# Swapping side chains on a minibinder for a Paenibacillus DUF4183 protein

The target was a DUF4183 domain-containing protein from Paenibacillus.

Target sequence: MGRKRACTIRRVRTIEIRPKVKRYFYITPTNIELTEDGYVISPKQCMNDRGNAAESFCNFGKAGYFNLYINGVMQGGSLYKVNSRRLALTATGQTIYEGTPIILESIGFYLVKKK

Starting binder: DKEELIEELEENMEEIMRRHREQMRETQKRIRELMKELRKEKRRARNPKKRRPLEQLLLQLQRSIRENEQQYPKMARALEELIREFVRELS

Every structure and binding outcome here was computed, and none was measured.

## 1. E8P, L9A, K74R

With E8P, L9A and K74R applied, predicted binding weakened sharply against the starting design, the first reference. On the binder's first helix, E8 lost its hydrogen bonds to target T14, and A9 only grazed target I15 and I17, where leucine had packed. On the second helix, R74 barely reached target Y65, lysine's former partner. Proline may also have distorted the first helix, whose salt bridge from E15 to target R13 disappeared.

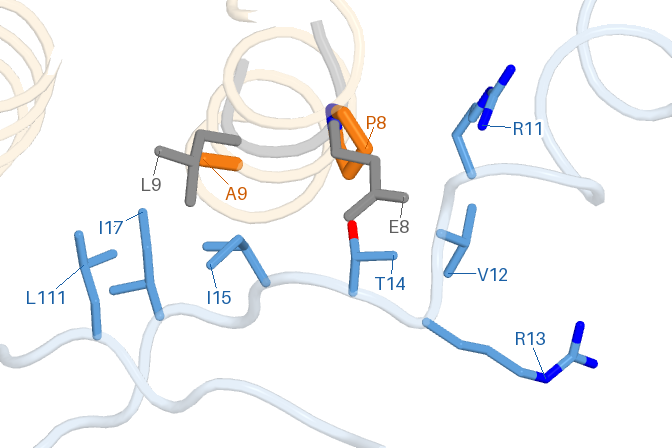
E8P and L9A near target T14, I15 and I17, with old side chains gray, new ones orange and target residues blue. Dashes in these pictures mark polar contacts in a single prediction; the text follows the consensus of the predictions, so the two can differ.

## 2. N12Q, M75V

Predicted affinity for the N12Q, M75V variant stayed about the same. The longer Q12, on the first helix, kept its hydrogen bond to the target's I17 backbone and added one to that of I15. On the second, V75 packed against target Y65 and F109 as methionine had. Binder Q71 lost its contacts with target M74 and its hydrogen bond to target N67, so gains and losses may have cancelled. The reference stood.

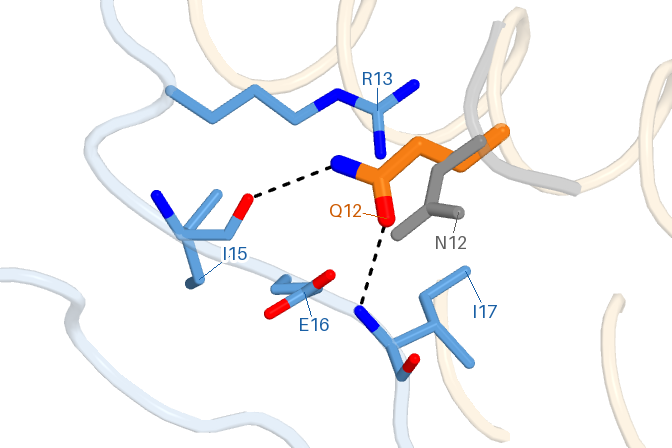
N12Q beside target R13, I15, E16 and I17.

## 3. I16V, L61A

I16V with L61A appeared to impair binding in the model. The first helix's I16 had rested on target I17, and the second helix's L61 had brushed target V73. Neither shorter replacement held a steady contact, suggesting that reach mattered at one or both sites.

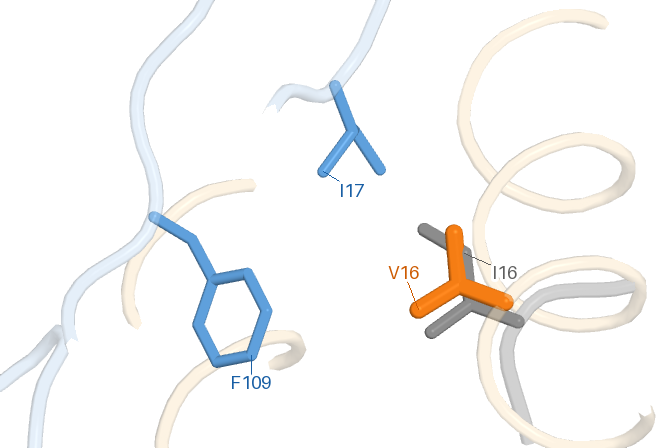
I16V with target I17 and F109.

## 4. E4D, M75E, E81M

The E4D, M75E, E81M variant was predicted to lower affinity. Binder position 4 made no steady contact either way, and M81 lay against target K62 as glutamate had. E75 still touched target Y65 and F109, so the contacts alone did not explain the drop. A charge against those aromatic rings was a plausible cost.

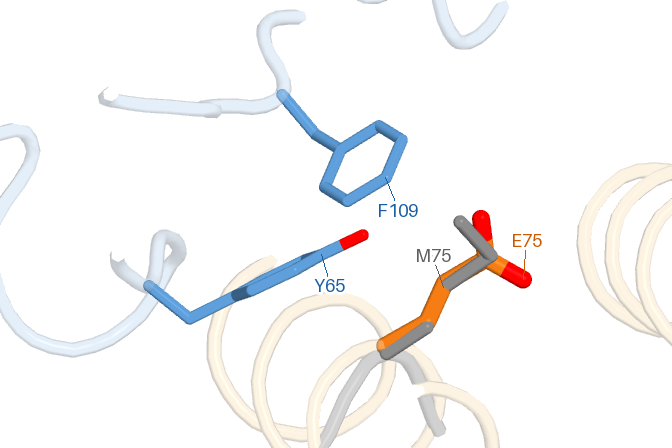
M75E against target Y65 and F109.

## 5. R77E, A78I, L82F

R77E, A78I and L82F, all on the second helix, seemed to diminish modelled affinity greatly. Position 77 lost its faint touch on target K62, I78 gave up alanine's contact with target G64, and F82 lost leucine's contacts with target A63 and F109. The whole binder shifted, perhaps because the bulkier side chains could not sit as close.

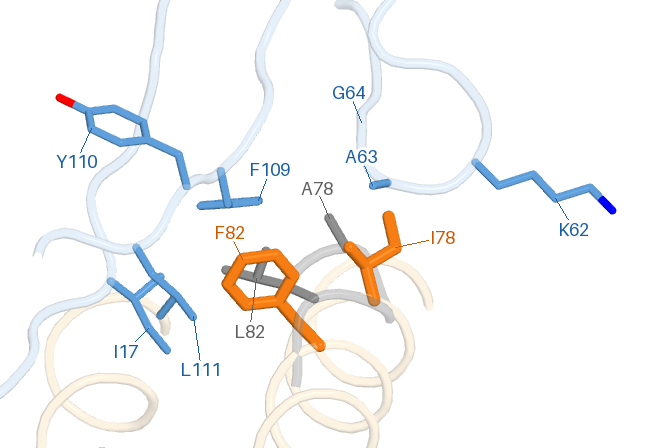
L82F and A78I among target I17, A63, G64, F109 and L111.

## 6. L82Y, F86D

For L82Y with F86D, the predicted call was much weaker binding. The model found no reliable placement for the binder. Near the second helix's end, L82 had nestled among target residues including I17, F109 and L111, while F86 covered target I15 and L111. A larger polar ring and a charge probably suited this greasy patch poorly.

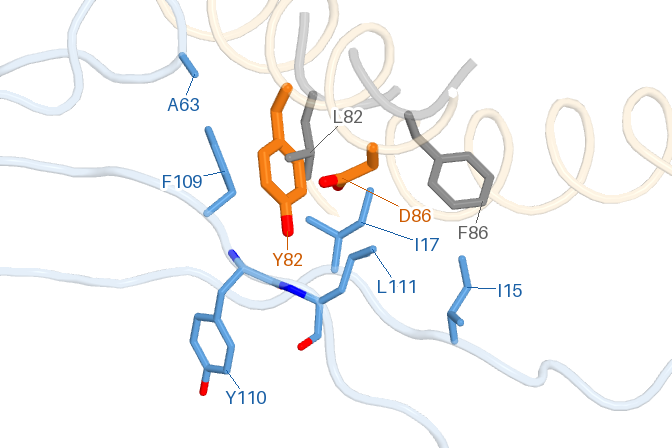
L82Y and F86D near target I15, I17, F109 and L111.

## 7. E8N, L79K, E81D

When E8N, L79K and E81D went in, predicted binding fell steeply. No convincing complex emerged. In the reference, binder E8 hydrogen-bonded to target T14, L79 packed on target I17 and F109, and E81 met target K62. Burying lysine between hydrophobic residues was one likely problem, though shortening either glutamate could have contributed.

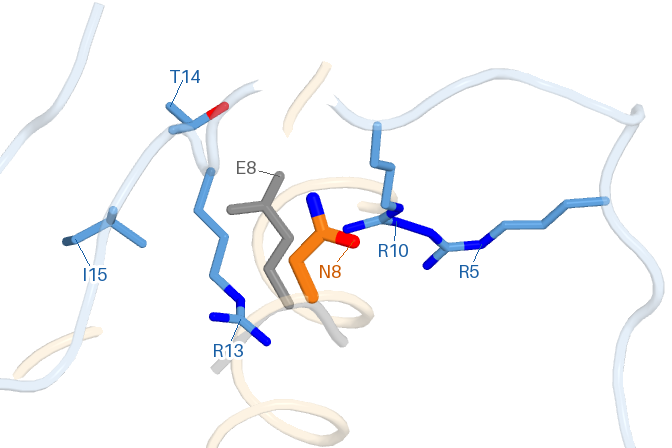
E8N near target R13, T14 and I15, with the variant laid onto the reference pose.

## 8. A78I, L79Y

Predicted affinity for the A78I, L79Y variant went far down. The binder's position became uncertain. These second-helix neighbours had both touched target F109, with A78 also lying against target A63 and G64, and L79 against target I17. Enlarging both may have propped the helix off the surface.

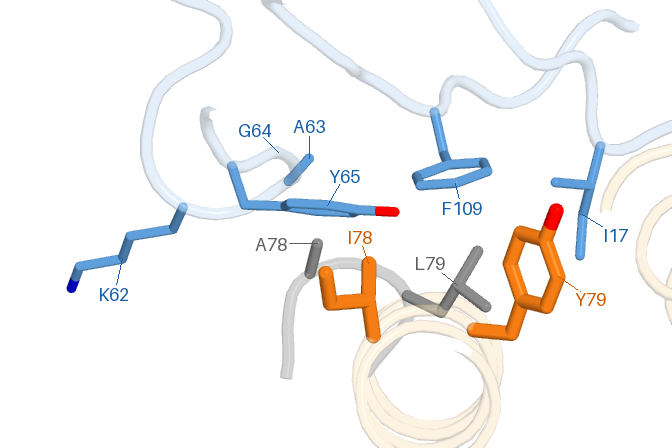
A78I and L79Y near target I17, A63, G64 and F109.

## 9. E67F, L79F

E67F with L79F appeared to weaken binding in the prediction. Binder F67 kept glutamate's contacts with the target's M74–G76 loop and also reached the target's L79. Binder F79 retained target I17 and F109. However, its neighbours A78 and L82 lost target G64 and Y110 respectively, hinting that added bulk disturbed the second helix's fit.

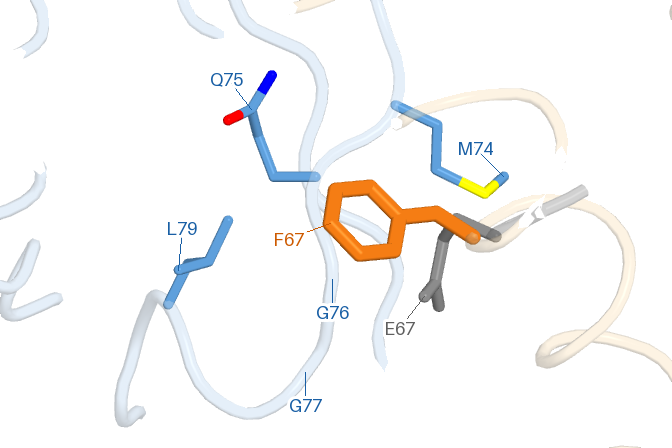
E67F beside target M74, Q75, G76 and L79.

## 10. L5R, I16D

The L5R, I16D variant was computed to be affinity-lowering. On the first helix, position 5 moved from target T14 to I15, and position 16 traded packing on target I17 for a salt bridge to target R13. Binder L79 and the N12 hydrogen bond also let go of target I17. The new polar contacts apparently did not repay the lost packing.

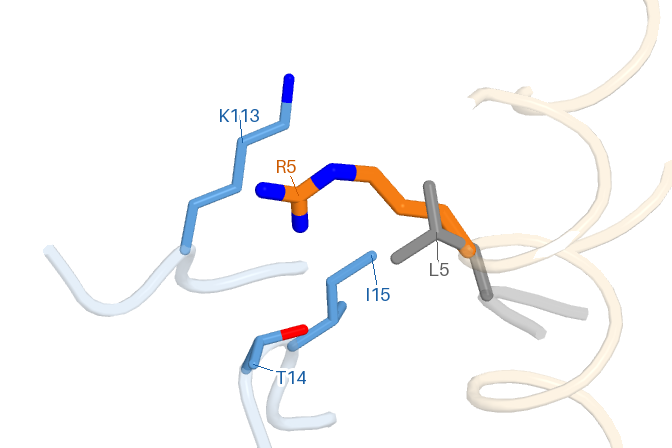
L5R with target T14, I15 and K113.

## 11. N68Y, M75L, E81F

N68Y, M75L and E81F, along the second helix, seemed to enhance predicted affinity. Y68 packed on target M74, which asparagine had only skimmed. L75 kept target Y65 and F109, while F81 added target A63 to the existing K62 contact. Broader nonpolar coverage may have outweighed binder L79 slipping off target I17, though no swap could be credited alone. This candidate became the reference.

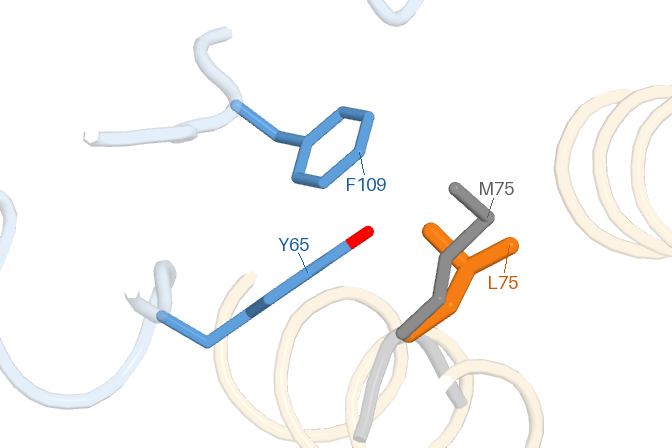
M75L against target Y65 and F109.

## 12. Y68L, A78Y

For Y68L with A78Y, the predicted call was far weaker binding than the new reference. The model could not place the binder with confidence. Position 68 gave up the ring that had covered target M74, and position 78 gained one where alanine had fitted against target A63, G64 and F109. Crowding there seemed likely, echoing the A78I candidates.

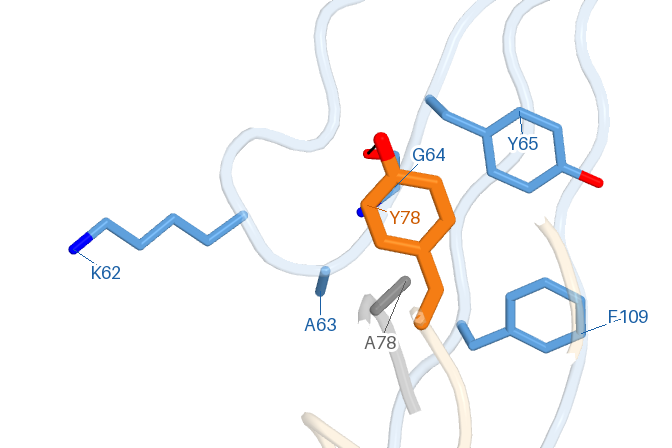
A78Y near target A63, G64 and F109.

## 13. E8Q, E67H

With E8Q and E67H applied, predicted binding held about steady. Binder Q8 kept the hydrogen bond to the target's T14 backbone and added bonds to T14's side chain and I15's backbone. Binder H67 stayed on the target's M74–G76 loop, bonding to the G76 backbone. Neither site seemed to need a negative charge, but the extra bonds brought no clear gain, and the reference stayed.

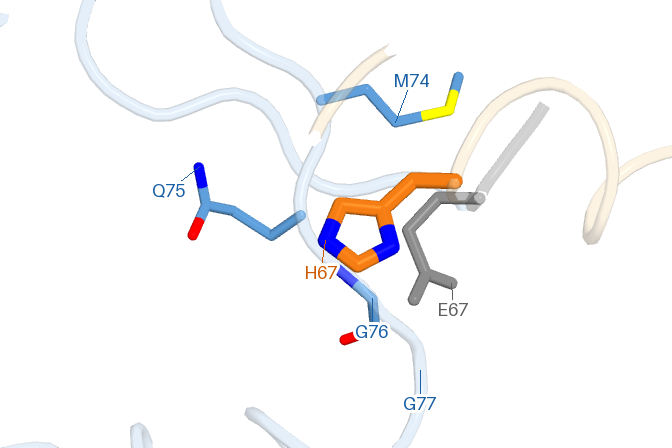
E67H beside target M74, Q75 and G76.

## 14. L61F, Q71R, A78G

Predicted affinity for the L61F, Q71R, A78G variant dropped heavily. No dependable pose remained. Along the second helix, L61 had grazed target V73, Q71 had packed on target M74, and A78 had sat against target A63, G64 and F109. Glycine removed a packing methyl group and tends to loosen helices, but either larger replacement might also have interfered.

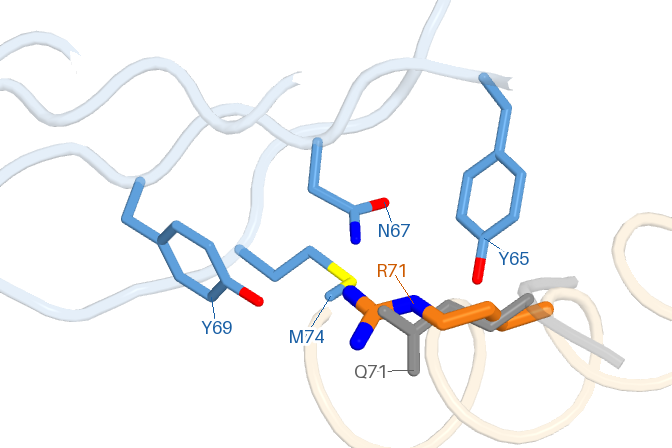
Q71R near target Y65, N67, Y69 and M74, with the variant laid onto the reference pose.

## 15. E8N, A78Q

E8N with A78Q appeared to impair modelled binding severely. The binder again had no trustworthy placement. Asparagine may have been too short to maintain E8's bond to the target's T14 backbone, which glutamine had kept. Q78 put a long polar side chain into alanine's snug spot by target G64 and F109. Either could have been responsible.

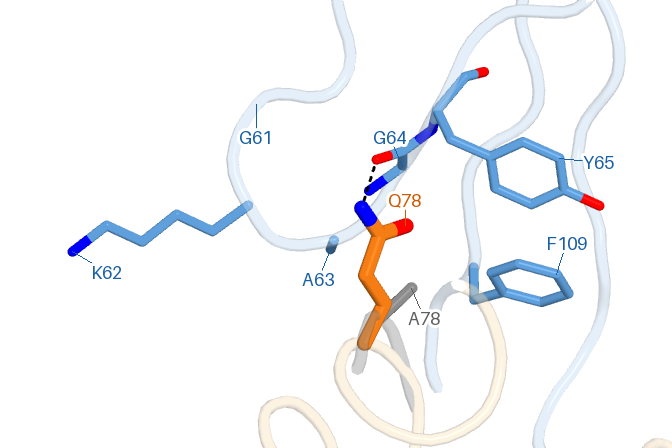
A78Q near target A63, G64 and F109.

## 16. E15V, L75F

The E15V, L75F variant was predicted to lower affinity greatly. On the first helix, valine erased E15's salt bridge to target R13. On the second, F75 still met target Y65 and F109, but binder L82 lost target I17. Both the missing charge pair and the larger ring were plausible causes.

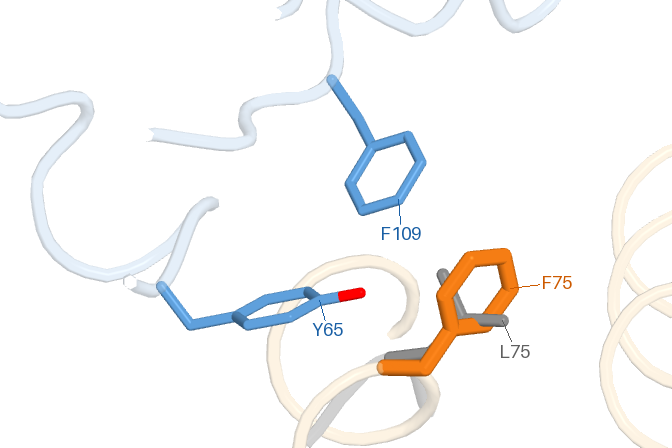
L75F against target Y65 and F109.

## 17. Y68M, L75F

Y68M with L75F seemed to cut predicted affinity sharply. Binder M68 hardly reached target M74, where tyrosine had packed. F75 again touched target Y65 and F109, and binder Q71 gained a hydrogen bond to Y65. A second large drop with L75F cast suspicion on the ring, though its contacts showed no obvious fault and it was never tested alone.

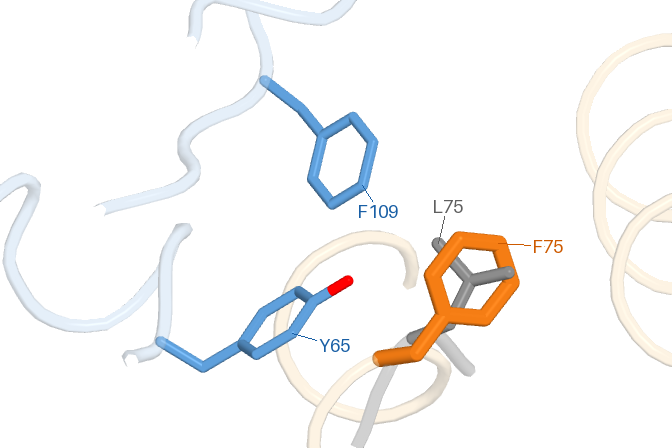
L75F with target Y65 and F109.

## 18. P73K, L82V

For P73K with L82V, the predicted call was stronger binding. Binder position 73 made no steady contact either way, but removing proline may have regularized the second helix. The smaller V82 kept target F109 and L111, gave up I17 and Y110, and picked up A63. Elsewhere, binder L9, S64 and Q71 gained packing on target L111, M74 and N67 respectively. The helices may have settled more closely, through either swap or both, and this candidate became the reference.

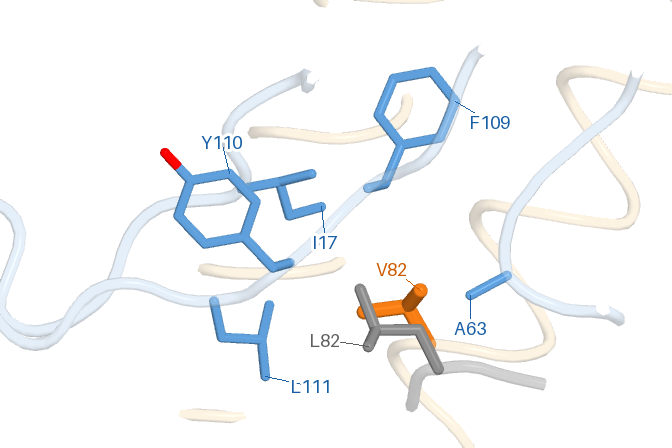
L82V among target I17, A63, F109, Y110 and L111.

## What the predictions favored

Candidate 18 was the best overall, carrying N68Y, P73K, M75L, E81F and L82V. Its interface was modelled confidently, and its predicted binding was far better than the starting design's.

Final binder: DKEELIEELEENMEEIMRRHREQMRETQKRIRELMKELRKEKRRARNPKKRRPLEQLLLQLQRSIREYEQQYKKLARALEFVIREFVRELS

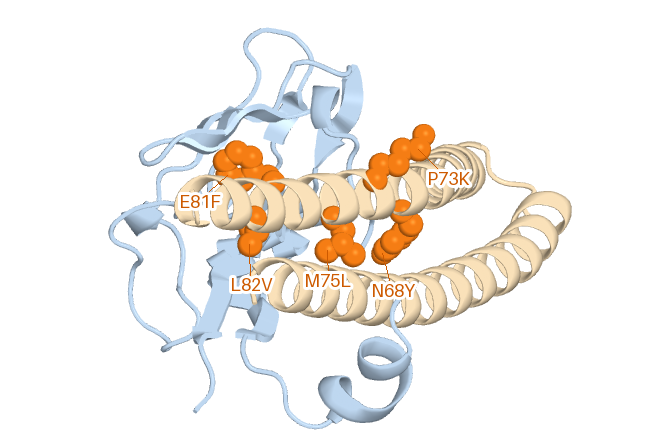
The final complex, with the target pale blue, the binder pale orange and side chains changed from the start as orange spheres.

The predictions favored close hydrophobic packing over target I15, I17, Y65, F109 and L111. On the binder, that meant leucine at 9 and 79, isoleucine at 16, phenylalanine at 86, and modest aliphatic side chains at 75 and 82, with leucine and valine in the best design. Alanine at 78 appeared to suit the tight space by target A63 and G64, since every candidate replacing it fared far worse.

Rings were favored at the flanks, with binder Y68 on target M74 and F81 on target K62 and A63. The first helix supplied polar anchors: glutamate or glutamine at 8 and asparagine or glutamine at 12 bonded to the target's backbone, while E15 paired with target R13.

The predictions argued against rings at binder positions 75, 78, 79 and 82, charges at 16, 75, 79 and 86, and probably proline within the helices. Because the swaps always came in groups, each of these preferences remained an inference.